Substitutions in a minibinder against methylmalonyl-CoA/ethylmalonyl-CoA epimerase

The target is methylmalonyl-CoA/ethylmalonyl-CoA epimerase: MNAEDLGFKLRHVGVAVPKLGPTTDALEALFGYKVVSGPFDDPIQKVSVNFLAKSDNDVAEIELIAPLSEDSPITAMLAKGGGAAYHLCFETSDIEQAVAHAKNSGCIIVSPPVPAVAFNGRRIAWIYTRSHQLFELVEAAI

The starting minibinder, our first template, is: MRKLTMEQYEKLLDNVDAVADEFFENSDDPTAEEFVDFFLDNPDEFSGSDPGGLGFARKIYLASQQ

Co-folded model of the target and the binder:
Amino acid sequence: MNAEDLGFKLRHVGVAVPKLGPTTDALEALFGYKVVSGPFDDPIQKVSVNFLAKSDNDVAEIELIAPLSEDSPITAMLAKGGGAAYHLCFETSDIEQAVAHAKNSGCIIVSPPVPAVAFNGRRIAWIYTRSHQLFELVEAAI
Amino acid sequence: MRKLTMEQYEKLLDNVDAVADEFFENSDDPTAEEFVDFFLDNPDEFSGSDPGGLGFARKIYLASQQ
């Protein structure tokens, strides 16, 4: 199995921010983005998420992630300088084989495929590369 | 996977790039569990982390809490 057989498509960049509102407003005012999905609250990870695109019919290009509470793990991440783009998300036609491909390529599989509320139950996985890049994988919609 | 305390997570956030570089150099089949073991058994001597590394540290911490 090679990368061409897995149907990888770049979907969004994930950006950690202290609060959703100010950055959402800035992206709307500066570049004409709209919130096309969200906000989603994740009480396990203690984050709130907005997905933005240029049009209501577009796939989201930007994911904004903010802490729900002061004790959120993302609060500590932001304090260390994580207020920038910190991951890219790729869609794949076969998430199980995509994870196997990443493992065979020397990546750490941080999280195996699990359903995600933000994707209507489509599974996501997380991988980390030797080049210090964090990637999210999401399985394609049916 | 060994559970990280908040203090260990904050240490990881400060040092993930250096820890990851050394871990990857010494592992042919890296896993998240082995990374956590390596980090906890080798207190870091370096600092500095890229945004991808900070995100990775958060995902590792969350995985260790499950």
């Amino acid at each position: 199995m090679n990368a061409e057989d897995l149907g990888f498509k770049l979907r969004h960049v994930g950006v950690a921010v202290p609060k959703l509102g100010p950055t959402t407003d800035a992206l709307e005012a500066l570049f004409g983005y709209k919130v096309v999905s969200g906000p989603f609250d994740d009480p396990i990870q203690k984050v709130s998420v907005n997905f933005l695109a240029k049009s209501d019919n577009d796939v989201a290009e930007i994911e904004l992630i903010a802490p729900l509470s002061e004790d959120s793990p993302i609060t500590a991440m932001l304090a260390k300088g994580g207020g920038a783009a910190y991951h890219l998300c790729f869609e794949t036609s076969d998430i199980e084989q995509a994870v196997a491909h990443a493992k065979n390529s020397g990546c750490i599989i941080v999280s195996p495929p699990v359903p995600a509320v933000a994707f209507n139950g489509r599974r996501i996985a997380w991988i980390y590369t030797r080049s210090h890049q964090l990637f999210e994988l999401v399985e394609a919609a049916i | 996977m060994r559970k990280l305390t908040m203090e260990q997570y904050e240490k990881l956030l400060d040092n993930v790039d250096a820890v990851a570089d050394e871990f990857f150099e010494n592992s042919d089949d890296p896993t998240a569990e082995e990374f956590v073991d390596f980090f906890l058994d080798n207190p870091d001597e370096f600092s500095g982390s890229d945004p991808g590394g900070l995100g990775f540290a958060r995902k590792i911490y969350l995985a260790s809490q499950q």

Nothing here is measured in a lab; both the structures and the effects of the substitutions are computed predictions.

1. The first variant combines D21R and F24Q in helix 1. D21 hydrogen-bonds to target H132, while F24 lies against target I108, Y128, T129 and R130. Predicted binding is essentially unchanged, and the template stays. R21 rests on H132 without the hydrogen bond, and Q24 keeps I108 and R130. Binder D17 and A20 pick up Y128, which may make up for the missing ring.

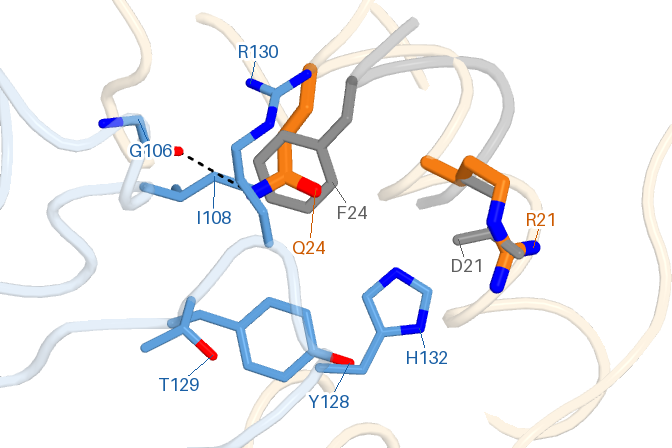
D21R and F24Q, with old side chains in gray and new ones in orange, beside target I108, Y128, R130 and H132 in blue. The close-ups each come from a single predicted structure, whose polar contacts are dashed; the text follows the consensus of the predictions, so the two can differ.

2. F24E puts a carboxylate in place of the same ring over target I108 and Y128. This variant is predicted to bind more weakly, and it cannot be placed reliably on the target. Since glutamine is tolerated alongside D21R, the trouble may be a charge on a largely nonpolar patch more than the loss of the ring.

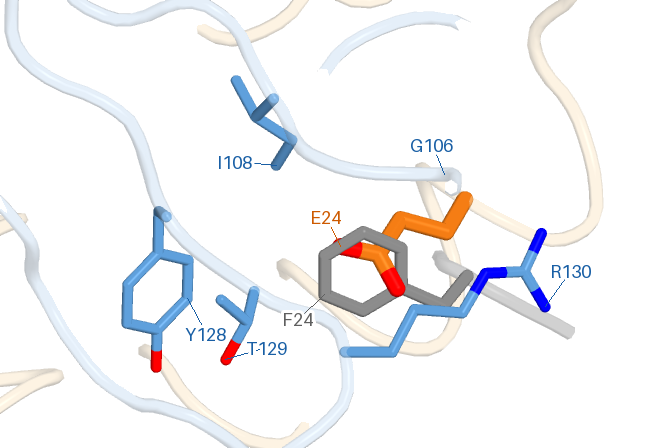
F24E with target I108, Y128, T129 and R130.

3. Next come F23W in helix 1 and F56M in helix 3. Both phenylalanines touch target I108, and F56 also reaches target V110 and Y128. Modelled binding stays about level, and neither substitution is kept. W23 still covers I108, while M56 holds only V110 and Y128. On V110, binder A32 comes in as binder I60 lets go, suggesting that this surface accepts several hydrophobic arrangements.

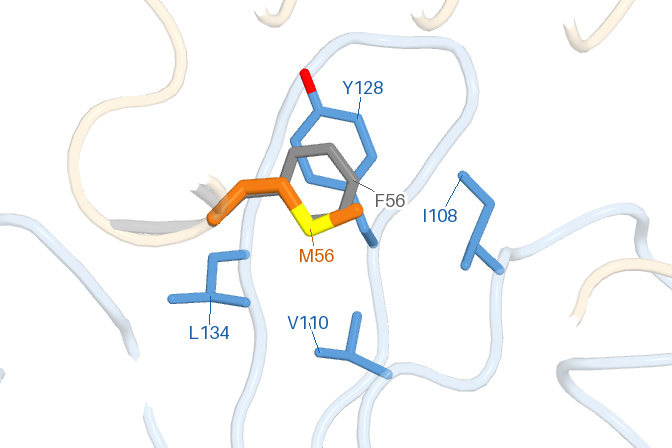
F56M among target I108, V110, Y128 and L134.

4. K59L replaces a helix 3 lysine that hydrogen-bonds to target Q45 and leans on target W126. The prediction is for much the same binding, so the template stands. Leucine keeps W126 and adds target L134, and that nonpolar contact plausibly offsets the lost hydrogen bond.

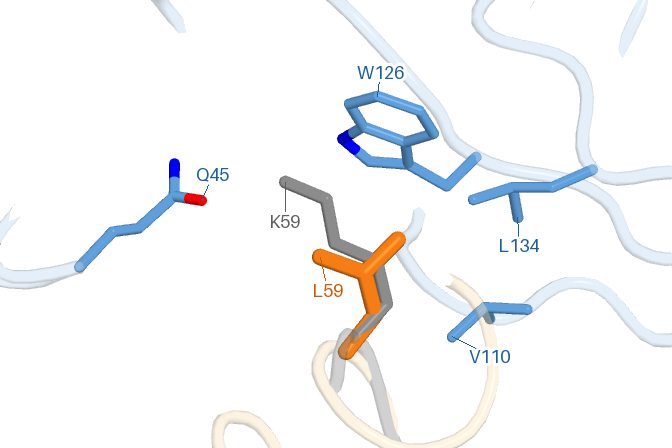
K59L near target Q45, V110, W126 and L134.

5. K59A shortens the same lysine, and L62Y enlarges a helix 3 neighbour that sits against target Q45. Again there is no appreciable change in predicted binding, and neither is adopted. A59 only grazes target V110, while Y62 stays on Q45. Lysine seems to contribute little here, unless the tyrosine masks its loss.

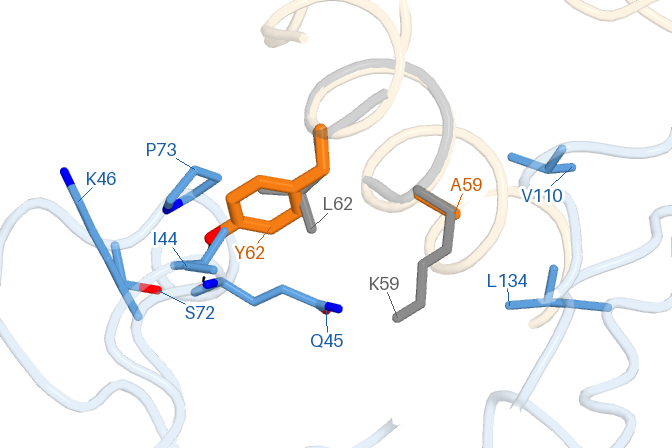
K59A and L62Y with target Q45, P73, V110 and L134.

6. In helix 2, F35P replaces a ring that contacts target I108. Binding is predicted to be weaker, and no dependable bound arrangement emerges. Proline removes the aromatic surface and lacks the amide hydrogen a helix needs, so either the contact or the binder's fold could be suffering.

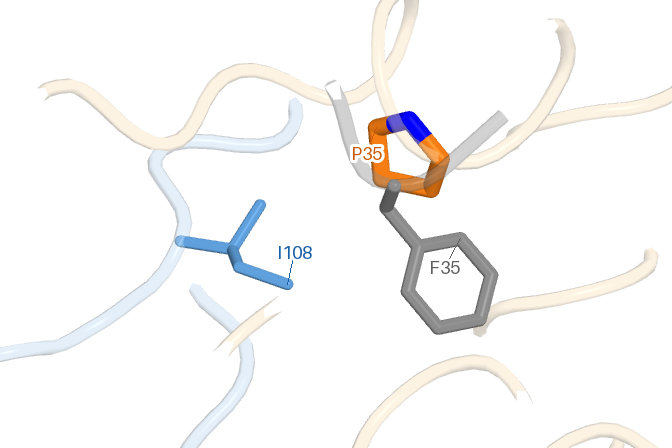
F35P next to target I108.

7. T31E changes a loop residue at the fringe of target K103 and I108. With it, R58F changes a helix 3 arginine that hydrogen-bonds to target Q45 and Y86 and lies along target P73, I74 and M77. The pair is predicted to bind more tightly and becomes the template. E31 forms a salt bridge with K103, and F58 keeps the hydrophobic contacts while giving up the hydrogen bonds. A ring probably suits that greasy patch better than a charged group, but either substitution could account for the gain.

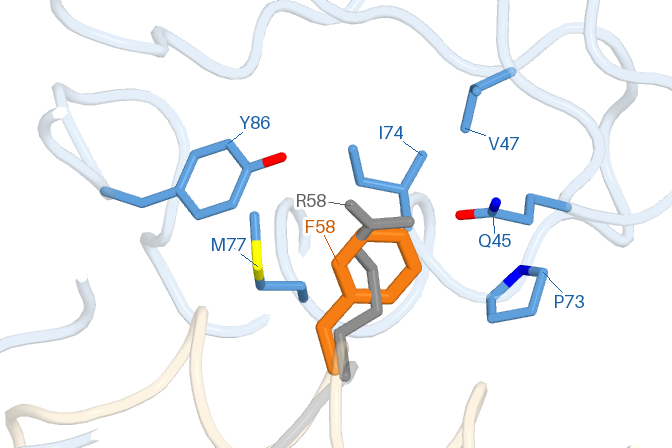
R58F facing target Q45, P73, I74, M77 and Y86.

8. Y9I removes a helix 1 tyrosine that touches target P73 and A76 and hydrogen-bonds to the P73 backbone. The result is weaker predicted binding. I9 finds no lasting partner, and binder F58 slips off target M77. Isoleucine is presumably too short to bridge the gap, and it has no hydroxyl to offer.

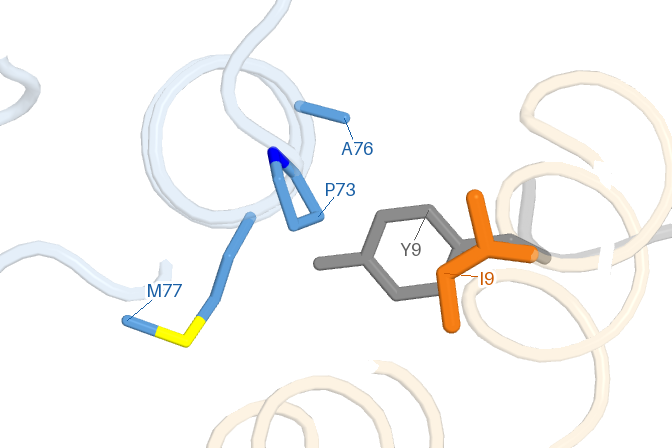
Y9I opposite target P73, A76 and M77.

9. G52E and G55A give side chains to two glycines. G52, in the loop before helix 3, has no persistent target contact, while G55, within the helix, just brushes target M77, Y86 and L134. This variant is predicted to bind far more weakly, with no trustworthy placement from which to read contacts. Even a methyl at position 55 might prevent the helix from approaching closely, although the substitutions are not tested separately.

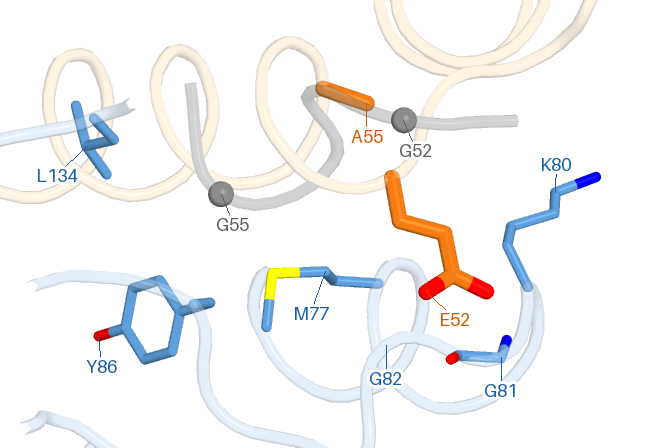
G52E and G55A laid onto the template's pose, with target M77, K80, Y86 and L134.

10. E31T undoes the salt bridge to target K103, and F58Y adds a hydroxyl to the ring on target P73, I74 and M77. Predicted binding weakens, so E31 and F58 stay. T31 merely skims target I108, Y58 keeps the same partners, and binder I60 leaves target V110. The cost could lie in the lost charge pair, a hydroxyl in nonpolar surroundings, or both.

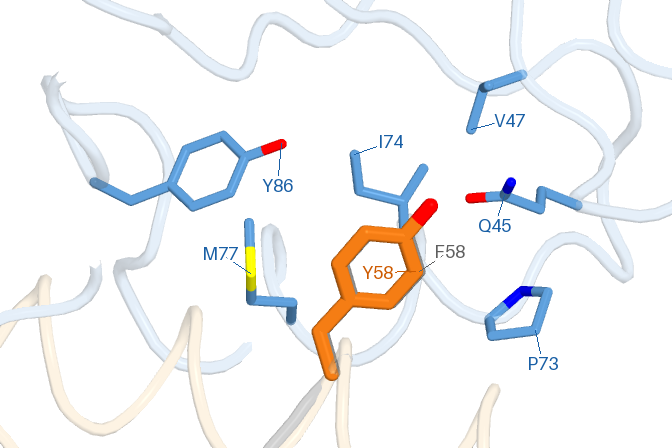
F58Y with target P73, I74, M77 and Y86.

11. Y9F deletes the hydroxyl that bonds to the backbone of target P73, while K59L replaces a lysine now resting on target W126 and L134. Together they are predicted to bind more weakly and are set aside. F9 still touches P73 but loses the hydrogen bond and target A76, whereas L59 keeps the lysine's partners. K59L is neutral on the earlier template, so suspicion falls on the missing hydroxyl.

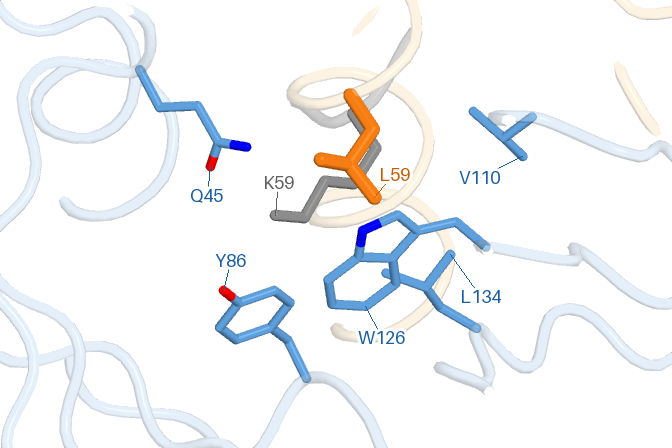
K59L beside target Y86, V110, W126 and L134.

12. G52E returns, now with G53N in the same loop. G52 has no regular partner, and G53 only glances off target Y128. Tighter binding is predicted, and both enter the template. N53 settles against target Y128 and H132, and binder S27 regains a backbone hydrogen bond to target R130. E52 stays unengaged, making asparagine the likelier contributor, though that is unproven. The acceptance of E52 here also points toward G55A as the problem in variant 9.

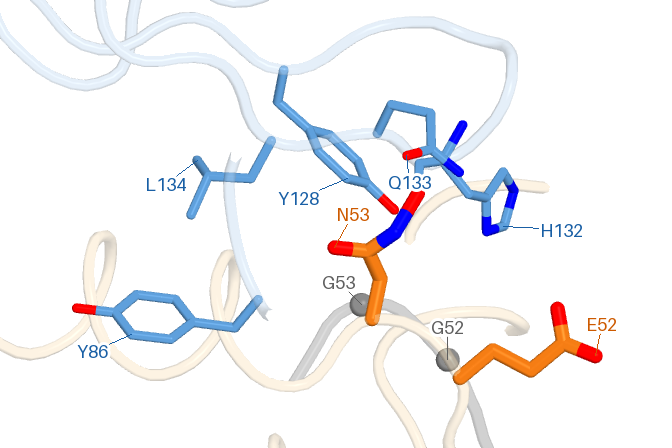
G52E and G53N near target Y86, Y128, H132 and L134.

13. N53W and L54F put large aromatics where the loop enters helix 3. N53 contacts target Y128 and H132, and L54 contacts target M77 and K80. Predicted binding is much weaker, and the template is retained. W53 holds H132 but loses Y128, while F54 keeps its partners and adds target G82. These modest shifts do not explain so large a drop, though the added bulk may strain the loop.

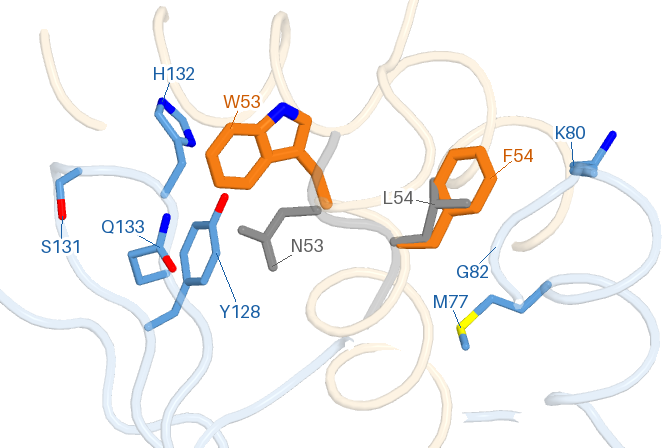
N53W and L54F with target M77, K80, G82, Y128 and H132.

14. A20F in helix 1 and A32V in helix 2 enlarge two alanines. A20 lightly touches target Y128 and H132, and A32 does the same at target I108, I109 and V110. The variant is predicted to bind far more weakly, and its position on the target is uncertain. Light contact need not mean spare room, and either larger side chain could wedge the surfaces apart.

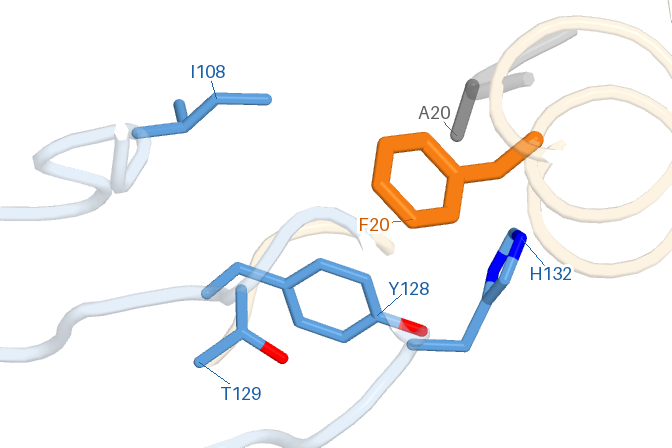
A20F alongside target I108, Y128, T129 and H132.

15. K59R keeps the positive charge of the lysine on target W126 and L134 but extends its reach. This single substitution is predicted to bind more tightly and is carried forward. R59 retains both partners, adds target Y86 and hydrogen-bonds to target Q45. Leucine and alanine bring no gain in earlier variants, so the advantage probably comes from the flat guanidinium group, which can pack against aromatics while donating hydrogen bonds.

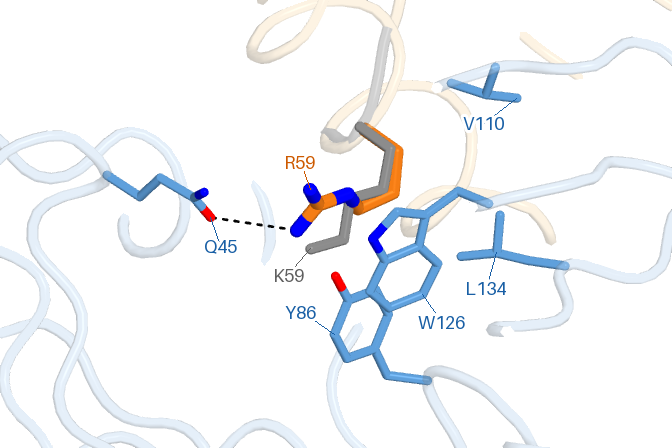
K59R among target Q45, Y86, W126 and L134.

16. D50S alters an aspartate in the loop before helix 3 that makes no sustained contact with the target. Predicted binding falls sharply, and D50 stays. Serine makes no such contact either, but binder F58 and R59 both lose target Y86, while binder D17 gains a hydrogen bond to target H132. Direct contacts at position 50 cannot explain this; perhaps the aspartate organizes the loop and so positions helix 3.

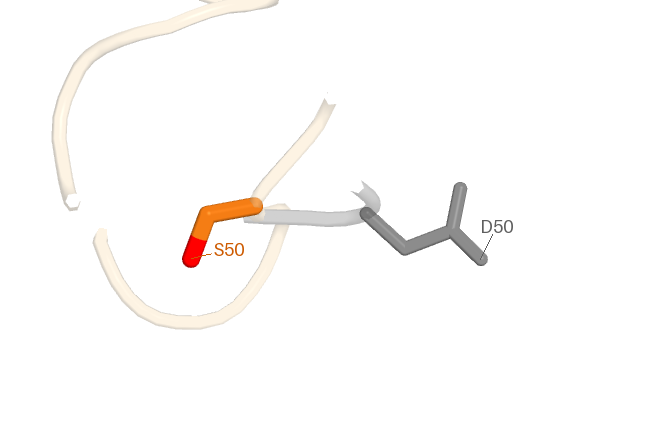
D50S, with no target residue near enough to be drawn.

The best design is variant 15, which carries T31E, G52E, G53N, R58F and K59R and is predicted to bind far more tightly than the start, with a confidently modelled interface. Its sequence is: MRKLTMEQYEKLLDNVDAVADEFFENSDDPEAEEFVDFFLDNPDEFSGSDPENLGFAFRIYLASQQ

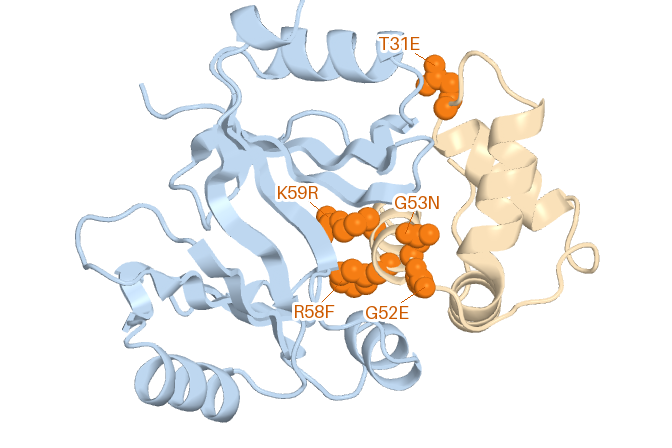
The final complex, with the target in pale blue, the binder in pale orange and the side chains that differ from the start as orange spheres.

The predictions favor a binder that covers two largely hydrophobic areas of the target. On the strands, target I108, V110 and Y128 take binder F23, F24, F56 and I60, with some latitude in side-chain shape. Along the helix from target P73 to K80, the preferred partners are binder L13, L54, Y61, a phenylalanine at 58 and a tyrosine at 9, whose hydroxyl can reach the target backbone. Arginine is the favored residue at binder position 59, where it spans target Q45, Y86, W126 and L134.

Around these areas, the favored design has acidic residues facing the target's lysines, with binder D14 at K80 and binder D29 and E31 at K103. It also has a compact polar side chain, N53, against target Y128 and H132. The predictions argue against glutamate at binder position 24, proline at 35, a shorter side chain at 9 and the loss of D50, despite its lack of direct contact. On the evidence of paired substitutions only, they also disfavor extra bulk at binder A20, A32 and G55 and large aromatics at 53 and 54.